# Mutating a nanobody against the exodeoxyribonuclease 7 small subunit

The target is the exodeoxyribonuclease 7 small subunit from Bacteroidota.

Target sequence: MSAKKITYKDAIEELEDIVHGIENEDIDVDDLAKKVERASKLLKVCSDKLKKTEEEVDQVIKQLNEKE

Starting nanobody, numbered sequentially along the chain: QVKLQQSGGGLVQPGGSLRLSCAASESIDSTYDMGWYRQAPGNQRELVATIYDEGRIDYADSVKGRFTISRDNAKNTVYLQMNNLEPGDTAVYYCNLEILEIYSPSEEYWGQGTQVTVSS

Predicted starting complex, target first:
């Protein structure tokens, strides 16, 4: 039983599908709250991955600046 | 499916310290968040601290500087170190695990709860 970490790409793809569904389809009003909640969780995943990348880039930049 | 086993609560005097533990019954390879919530009698359950899959940590304002969340991935365990405990920290503390999968509803698991009592 194995599962894989969600990638930024995976989260963005599902998020885009949710947004397209809301914008371009006759959405079931009862289902709207669930879709918004799911989108919020995916945004958090994206935000965390972007912040992790920012931290890694900052470390690389810091190392370059600290060379003689 | 996943079970969360908590330990470490008890009775302590104000200013004292306790360490809570929460172990997951199996290794989790998916994206997941773990955290601690607490509920005092007559109140709603409130977030205390969360550690996210990427390692980001959030604390409730009421516990910042006094509580520390940490995670041991090898043991599938999250900890809450509680220092400078106050009577207002008295509550049942619950461990929470949320597993996230793409195009699937999140799976949420709760520990059994452990009582923390801060009383002189």
């Amino acid at each position: 039983m194995s599962a894989k970490k969600i990638t930024y790409k995976d989260a963005i793809e599902e998020l885009e599908d949710i947004v397209h569904g809301i914008e371009n389809e006759d959405i079931d009003v009862d289902d709207l709250a669930k879709k918004v909640e799911r989108a919020s969780k995916l945004l958090k995943v994206c935000s965390d991955k972007l912040k992790k990348t920012e931290e890694e880039v900052d470390q690389v930049i810091k190392q370059l600046n600290e060379k003689e | 499916q996943v079970k969360l086993q908590q330990s470490g609560g008890g009775l302590v005097q104000p200013g004292g310290s306790l360490r809570l533990s929460c172990a997951a019954s199996e290794s989790i390879d998916s994206t997941y968040d773990m955290g601690w919530y607490r509920q005092a009698p007559g109140n709603q359950r409130e977030l205390v601290a969360t550690i996210y899959d990427e390692g980001r940590i959030d604390y409730a304002d009421s516990v910042k500087g006094r509580f520390t969340i940490s995670r041991d991935n090898a043991k599938n365990t999250v900890y809450l170190q509680m220092n400078n405990l106050e009577p207002g920290d008295t509550a049942v503390y619950y461990c929470n695990l949320e597993i996230l999968e793409i195009y699937s509803p999140s799976e949420e698991y709760w520990g059994q709860g452990t009582q923390v009592t801060v009383s002189s």

All structures, and all gains, losses and neutral effects described here, are computed rather than measured.

1. T31->N/G55->H/R56->H was predicted to destabilize the complex relative to the starting design, which remained the template, the best design so far. Binder T31 in CDR1 had packed against target I6 and hydrogen-bonded to its backbone, while R56 in CDR2 had formed a salt bridge with target D48. Mostly uncharged histidine would replace arginine poorly, but the variant had no reliable pose to confirm a cause.

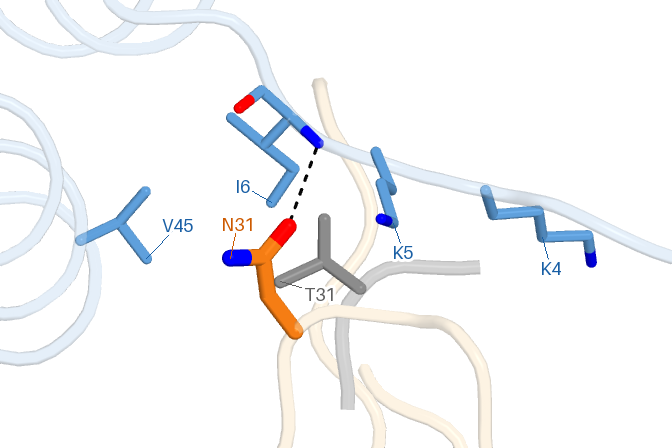
T31->N near target K4, K5, I6 and V45, with the old side chain gray, the new one orange and target residues blue. These views use one predicted model apiece and draw its polar contacts as dashes; the discussion ignores those that don't recur across predictions.

2. D53->L/E98->D/S104->W was predicted to be very harmful. Binder D53 in CDR2 and E98 in CDR3 had formed salt bridges with target K5 and K41, respectively. Leucine removes one charge and aspartate shortens the reach of the other, while tryptophan adds bulk where the binder's backbone bonded to target R38. Any of these might explain why no confident binding mode emerged.

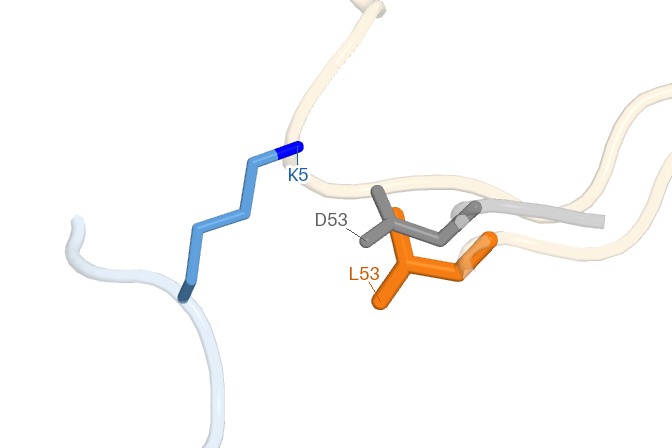
D53->L beside target K5, overlaid on the template's pose.

3. Y52->W/R56->Q/L100->W was predicted to be harmless but brought no gain, so the template stayed. The tryptophans turned glancing contacts into packing, W52 against target K44, V45 and D48, and W100 against target R38, K41 and V45. However, binder position 56 traded its salt bridge to target D48 for a backbone hydrogen bond, and binder D53 came close to that same acid. Gains and losses may have cancelled.

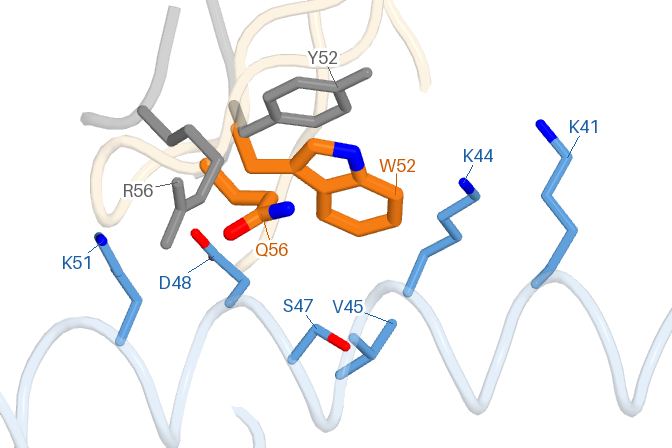
R56->Q and Y52->W with target K44, V45, D48 and K51.

4. D29->F/R56->G/Y103->S was predicted to destabilize the complex severely. Binder Y103 in CDR3 had lain against target E14 and D17 and hydrogen-bonded to both. Serine keeps a hydroxyl but lacks the ring's reach and surface. That is a plausible cause, although the salt bridge from binder R56 was also removed and the variant could not be placed reliably.

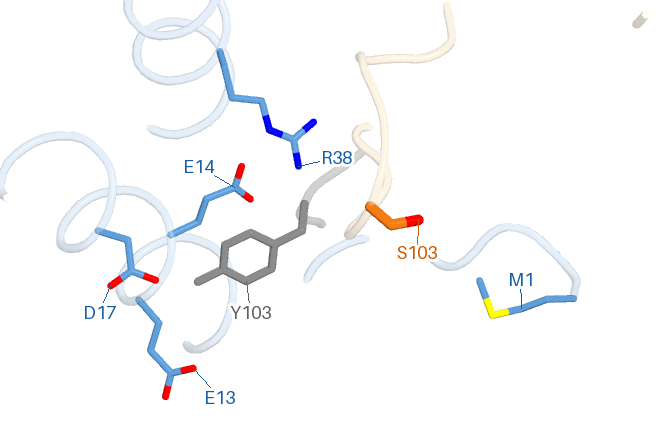
Y103->S with target E13, E14, D17 and R38.

5. The single mutation Y52->R was predicted to be helpful and became the template. The tyrosine in CDR2 had only grazed target K44 and D48, whereas arginine formed a salt bridge with D48. A long, positive side chain probably suited this helical acid better than a loosely placed ring.

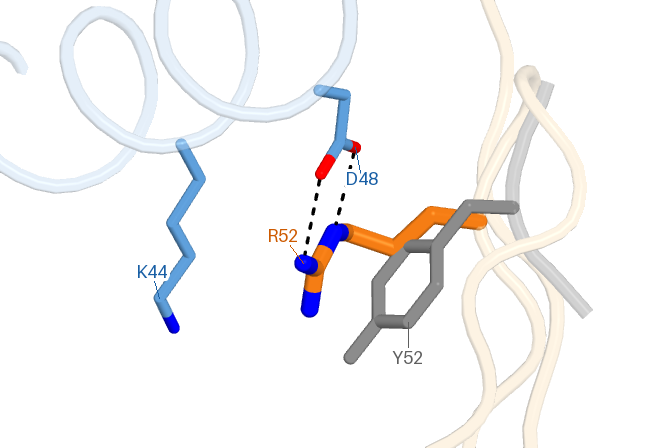
Y52->R with target K44 and D48.

6. D33->Y was predicted to be very harmful, and the template was retained. Binder D33 in CDR1 had made no steady contact with the target, and the tyrosine variant had no dependable pose. The contacts did not explain the loss.

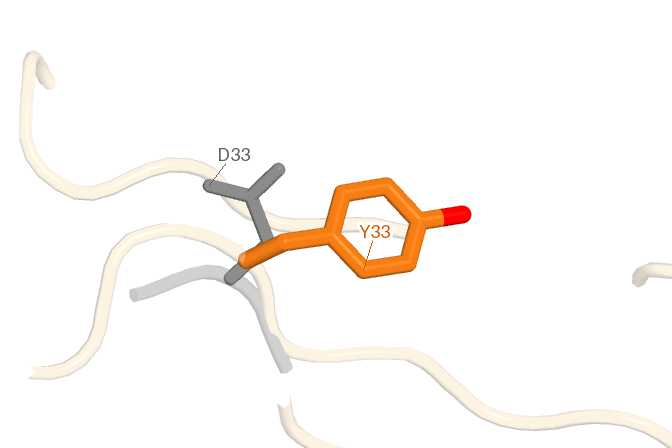
D33->Y overlaid on the template's pose, with no target residue close enough to draw.

7. T31->I was predicted to destabilize the complex greatly, leaving no convincing pose. Isoleucine is branched like threonine but has no hydroxyl to bond to the backbone of target I6. Since this was the only mutation, it suggested that binder position 31 needed a small hydrogen-bonding side chain, and that hydrophobic packing alone was insufficient.

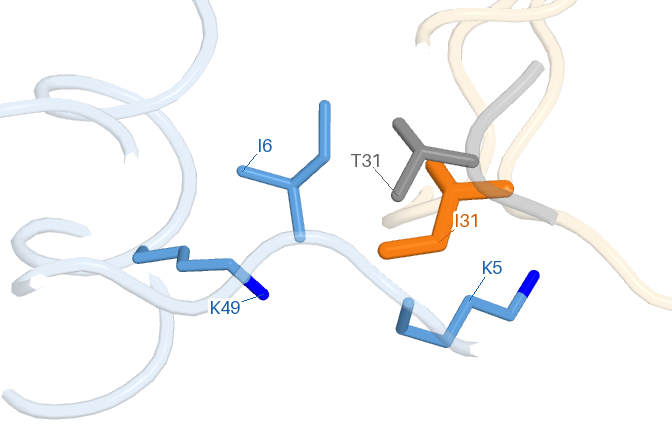
T31->I near target K5, I6 and K49, overlaid on the template's pose.

8. For Y32->R/D53->Q/Y103->I, the predicted effect was very harmful. Glutamine removed the charge that paired binder D53 with target K5, and arginine put a positive charge near that lysine. Isoleucine could not reproduce the side-chain hydrogen bonding of binder Y103 around target E13, E14 and D17. With the variant's placement uncertain, these effects could not be separated.

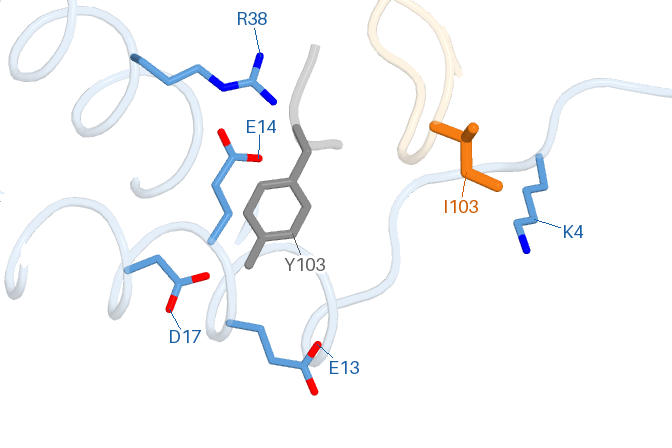
Y103->I near target E13, E14, D17 and R38, overlaid on the template's pose.

9. D33->I/R52->Y/S104->R was predicted to be roughly neutral and was not carried forward. Binder I33 gained packing against target K41, Y52 replaced the salt bridge to target D48 with packing, and R104 kept the backbone bond to target R38. Elsewhere, binder D58 gained a salt bridge with target K44, while binder E54 lost one with target K49. The exchanges apparently balanced.

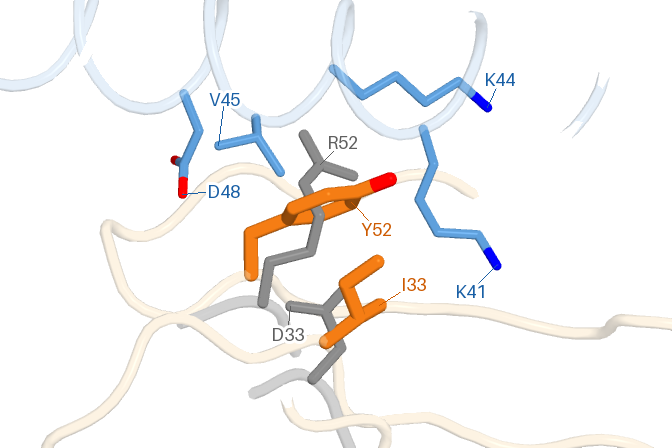
R52->Y and D33->I with target K41, K44, V45 and D48.

10. R52->Y/L100->M/E101->D was predicted to be strongly destabilizing and gave no trustworthy pose. It removed the salt bridge from binder R52 to target D48, though trial 9 had tolerated that loss. In CDR3, L100 had touched the target only lightly, and E101 had bonded to target R38 through its backbone. These conservative replacements might have disturbed the loop, but the contacts did not account for so large a loss.

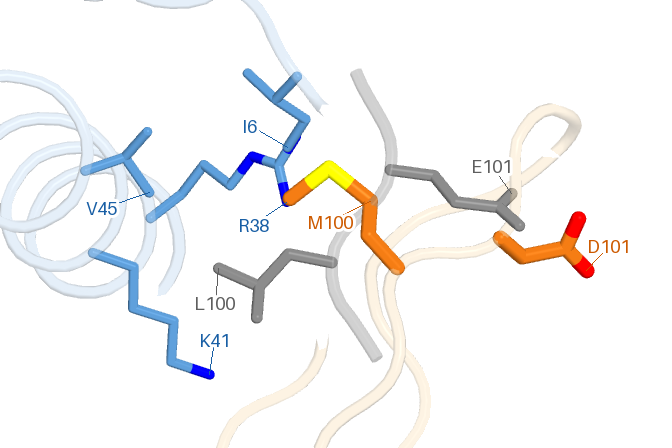
L100->M and E101->D near target I6, R38, K41 and V45, overlaid on the template's pose.

11. R52->Y/R56->S/I57->P was predicted to be harmful. Binder Y52 packed against target V45 and D48 in place of the salt bridge, while S56 exchanged packing on D48 for a backbone bond to target K44. Neither CDR2 arginine remained to complement the acid. Proline made no steady contact but may have reshaped the loop, since binder D53 and E54 also lost packing.

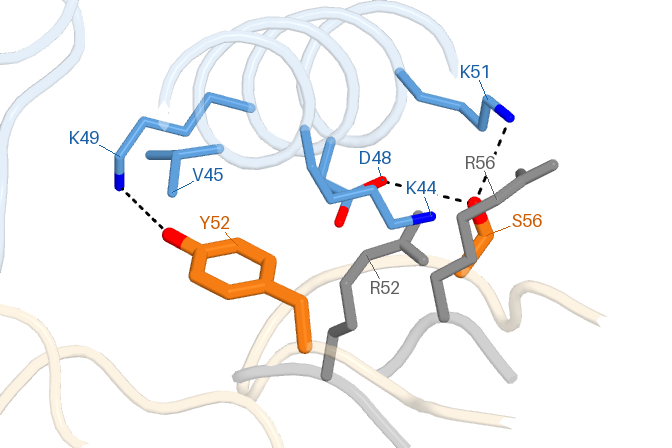
R56->S and R52->Y with target K44, V45, D48, K49 and K51.

12. D53->H/E54->D/E101->D was predicted to destabilize the complex sharply. Binder D53 and E54 had paired with target K5 and K49, respectively. Histidine removes the first negative charge and aspartate pulls back the second, so both bridges may have suffered. No firm pose emerged, and E101->D, shared with trial 10, was another possible cause.

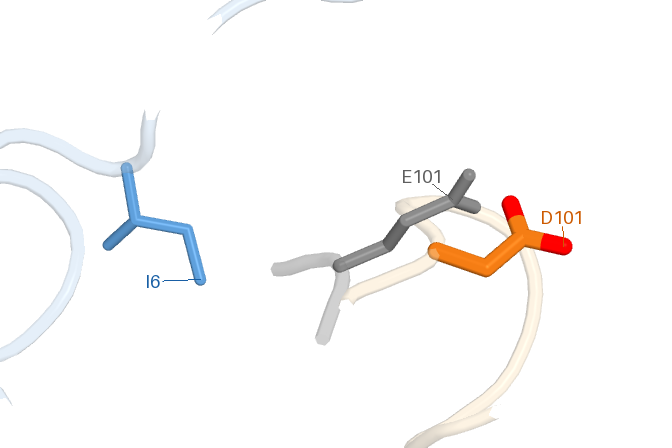
E101->D near target I6, overlaid on the template's pose.

13. D33->Y/S104->R/E108->H was predicted to stabilize the complex and became the template. Binder Y33 packed against target K41 and K44 and hydrogen-bonded to the backbone of K41, a natural fit for a ring beside long lysine side chains. Binder R104 kept the backbone bond to target R38, and H108 made no steady contact. Nearby, binder S30 shifted from target K5 to A3, and T31 gained packing on target V45. Because D33->Y alone had been predicted to be very harmful, any benefit from it apparently depended on one or both accompanying mutations.

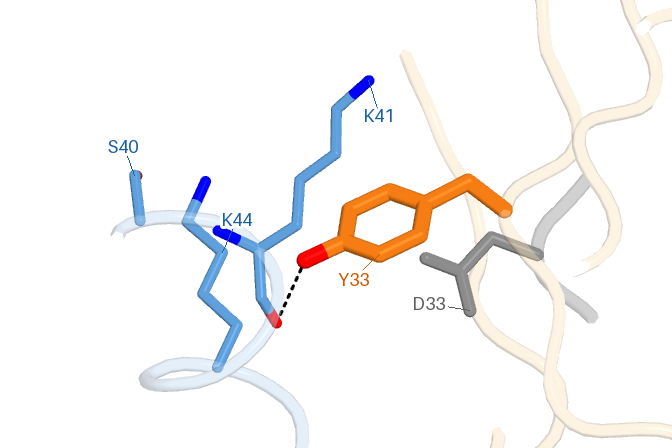
D33->Y with target S40, K41 and K44.

14. L100->S/Y103->M/S106->T was predicted to be very harmful, and the template stood. Methionine offers packing but lacks the hydroxyl with which binder Y103 could bond to the target's acidic patch around E14 and D17. Serine also removed hydrophobic bulk at binder position 100, while S106 had merely brushed target R38. Losing the tyrosine was a likely contributor, though no reliable pose was available.

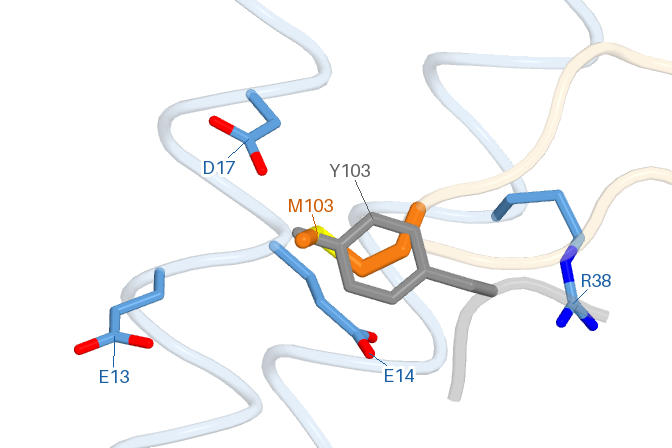
Y103->M with target E13, E14, D17 and R38.

15. A large destabilization was predicted for D29->E/T31->E/Y103->V, again without a credible pose. Glutamate put a longer, charged group where binder T31 had fitted against target I6 and V45. Valine removed the ring and hydroxyl of binder Y103. Binder D29 had only skimmed target K5, making the other mutations the likelier causes.

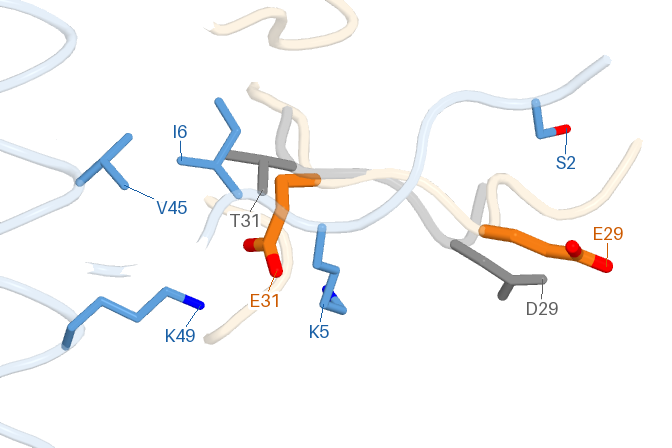
T31->E and D29->E near target K5, I6, V45 and K49, overlaid on the template's pose.

16. Y33->N/E101->D/Y103->N was predicted to be severely harmful. Asparagine can form hydrogen bonds, but is probably too short to replace the binder's tyrosines against target K41 and K44 or E14 and D17. Binder E101, which had packed on target A3, was shortened too. The variant could not be positioned confidently, and no single mutation could be blamed.

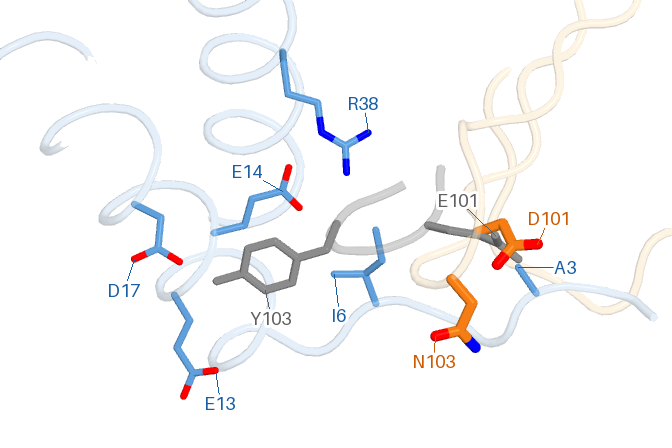
Y103->N and E101->D near target A3, I6, E14, D17 and R38, overlaid on the template's pose.

17. D29->Q/S30->R/R56->G was predicted to be helpful and was kept. Binder Q29 only brushed target A3, K4 and K5, while R30 kept the packing on A3 but lost serine's hydrogen bond. Glycine gave up the salt bridges from binder R56 to target D48 and E55, although binder R52 still paired with D48 and binder D58 gained packing on target K44. The contacts did not clearly explain the gain, but R56 was evidently dispensable in this setting.

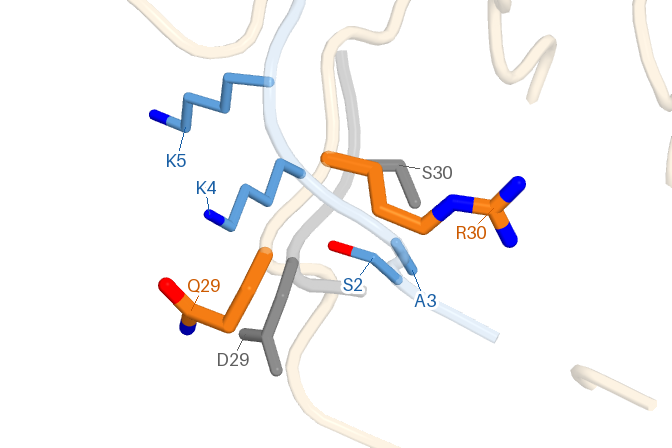
S30->R and D29->Q with target S2, A3, K4 and K5.

The best design came from trial 17 and carried D29->Q/S30->R/D33->Y/Y52->R/R56->G/S104->R/E108->H. It was predicted to form a much more stable complex than the starting nanobody, with moderate confidence in the modelled interface.

Final sequence: QVKLQQSGGGLVQPGGSLRLSCAASESIQRTYYMGWYRQAPGNQRELVATIRDEGGIDYADSVKGRFTISRDNAKNTVYLQMNNLEPGDTAVYYCNLEILEIYRPSEHYWGQGTQVTVSS

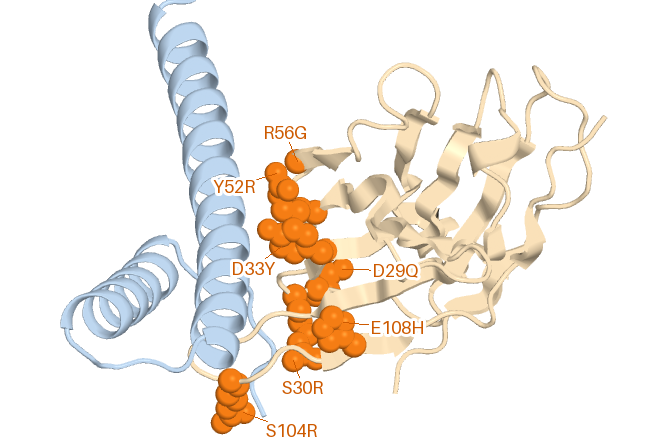
The final complex, with the target pale blue, the binder pale orange and side chains that differ from the start as orange spheres.

Against this target, the predictions favor a binder that matches each local charge: arginine at binder position 52 for target D48, and acids at 53, 54, 58 and 98 for target K5, K49, K44 and K41, respectively. They favor threonine at binder position 31 against the backbone of target I6, and tyrosine at 103 against target E13, E14 and D17. In CDR3, I102 supplies hydrophobic packing on target I6 and D10, while the backbone at 101 and 104 holds target R38. Tyrosine at binder position 33 suits target K41 and K44, but was favored only together with R104 and H108.

The predictions argue against losing the hydroxyl at binder position 31 or introducing Y33 alone. They also disfavor replacing binder Y103 or D53 and shortening E101, although those mutations were only tried in combinations. Extra aromatic bulk at binder positions 52 and 100 brought no net predicted gain in the one combination that included it.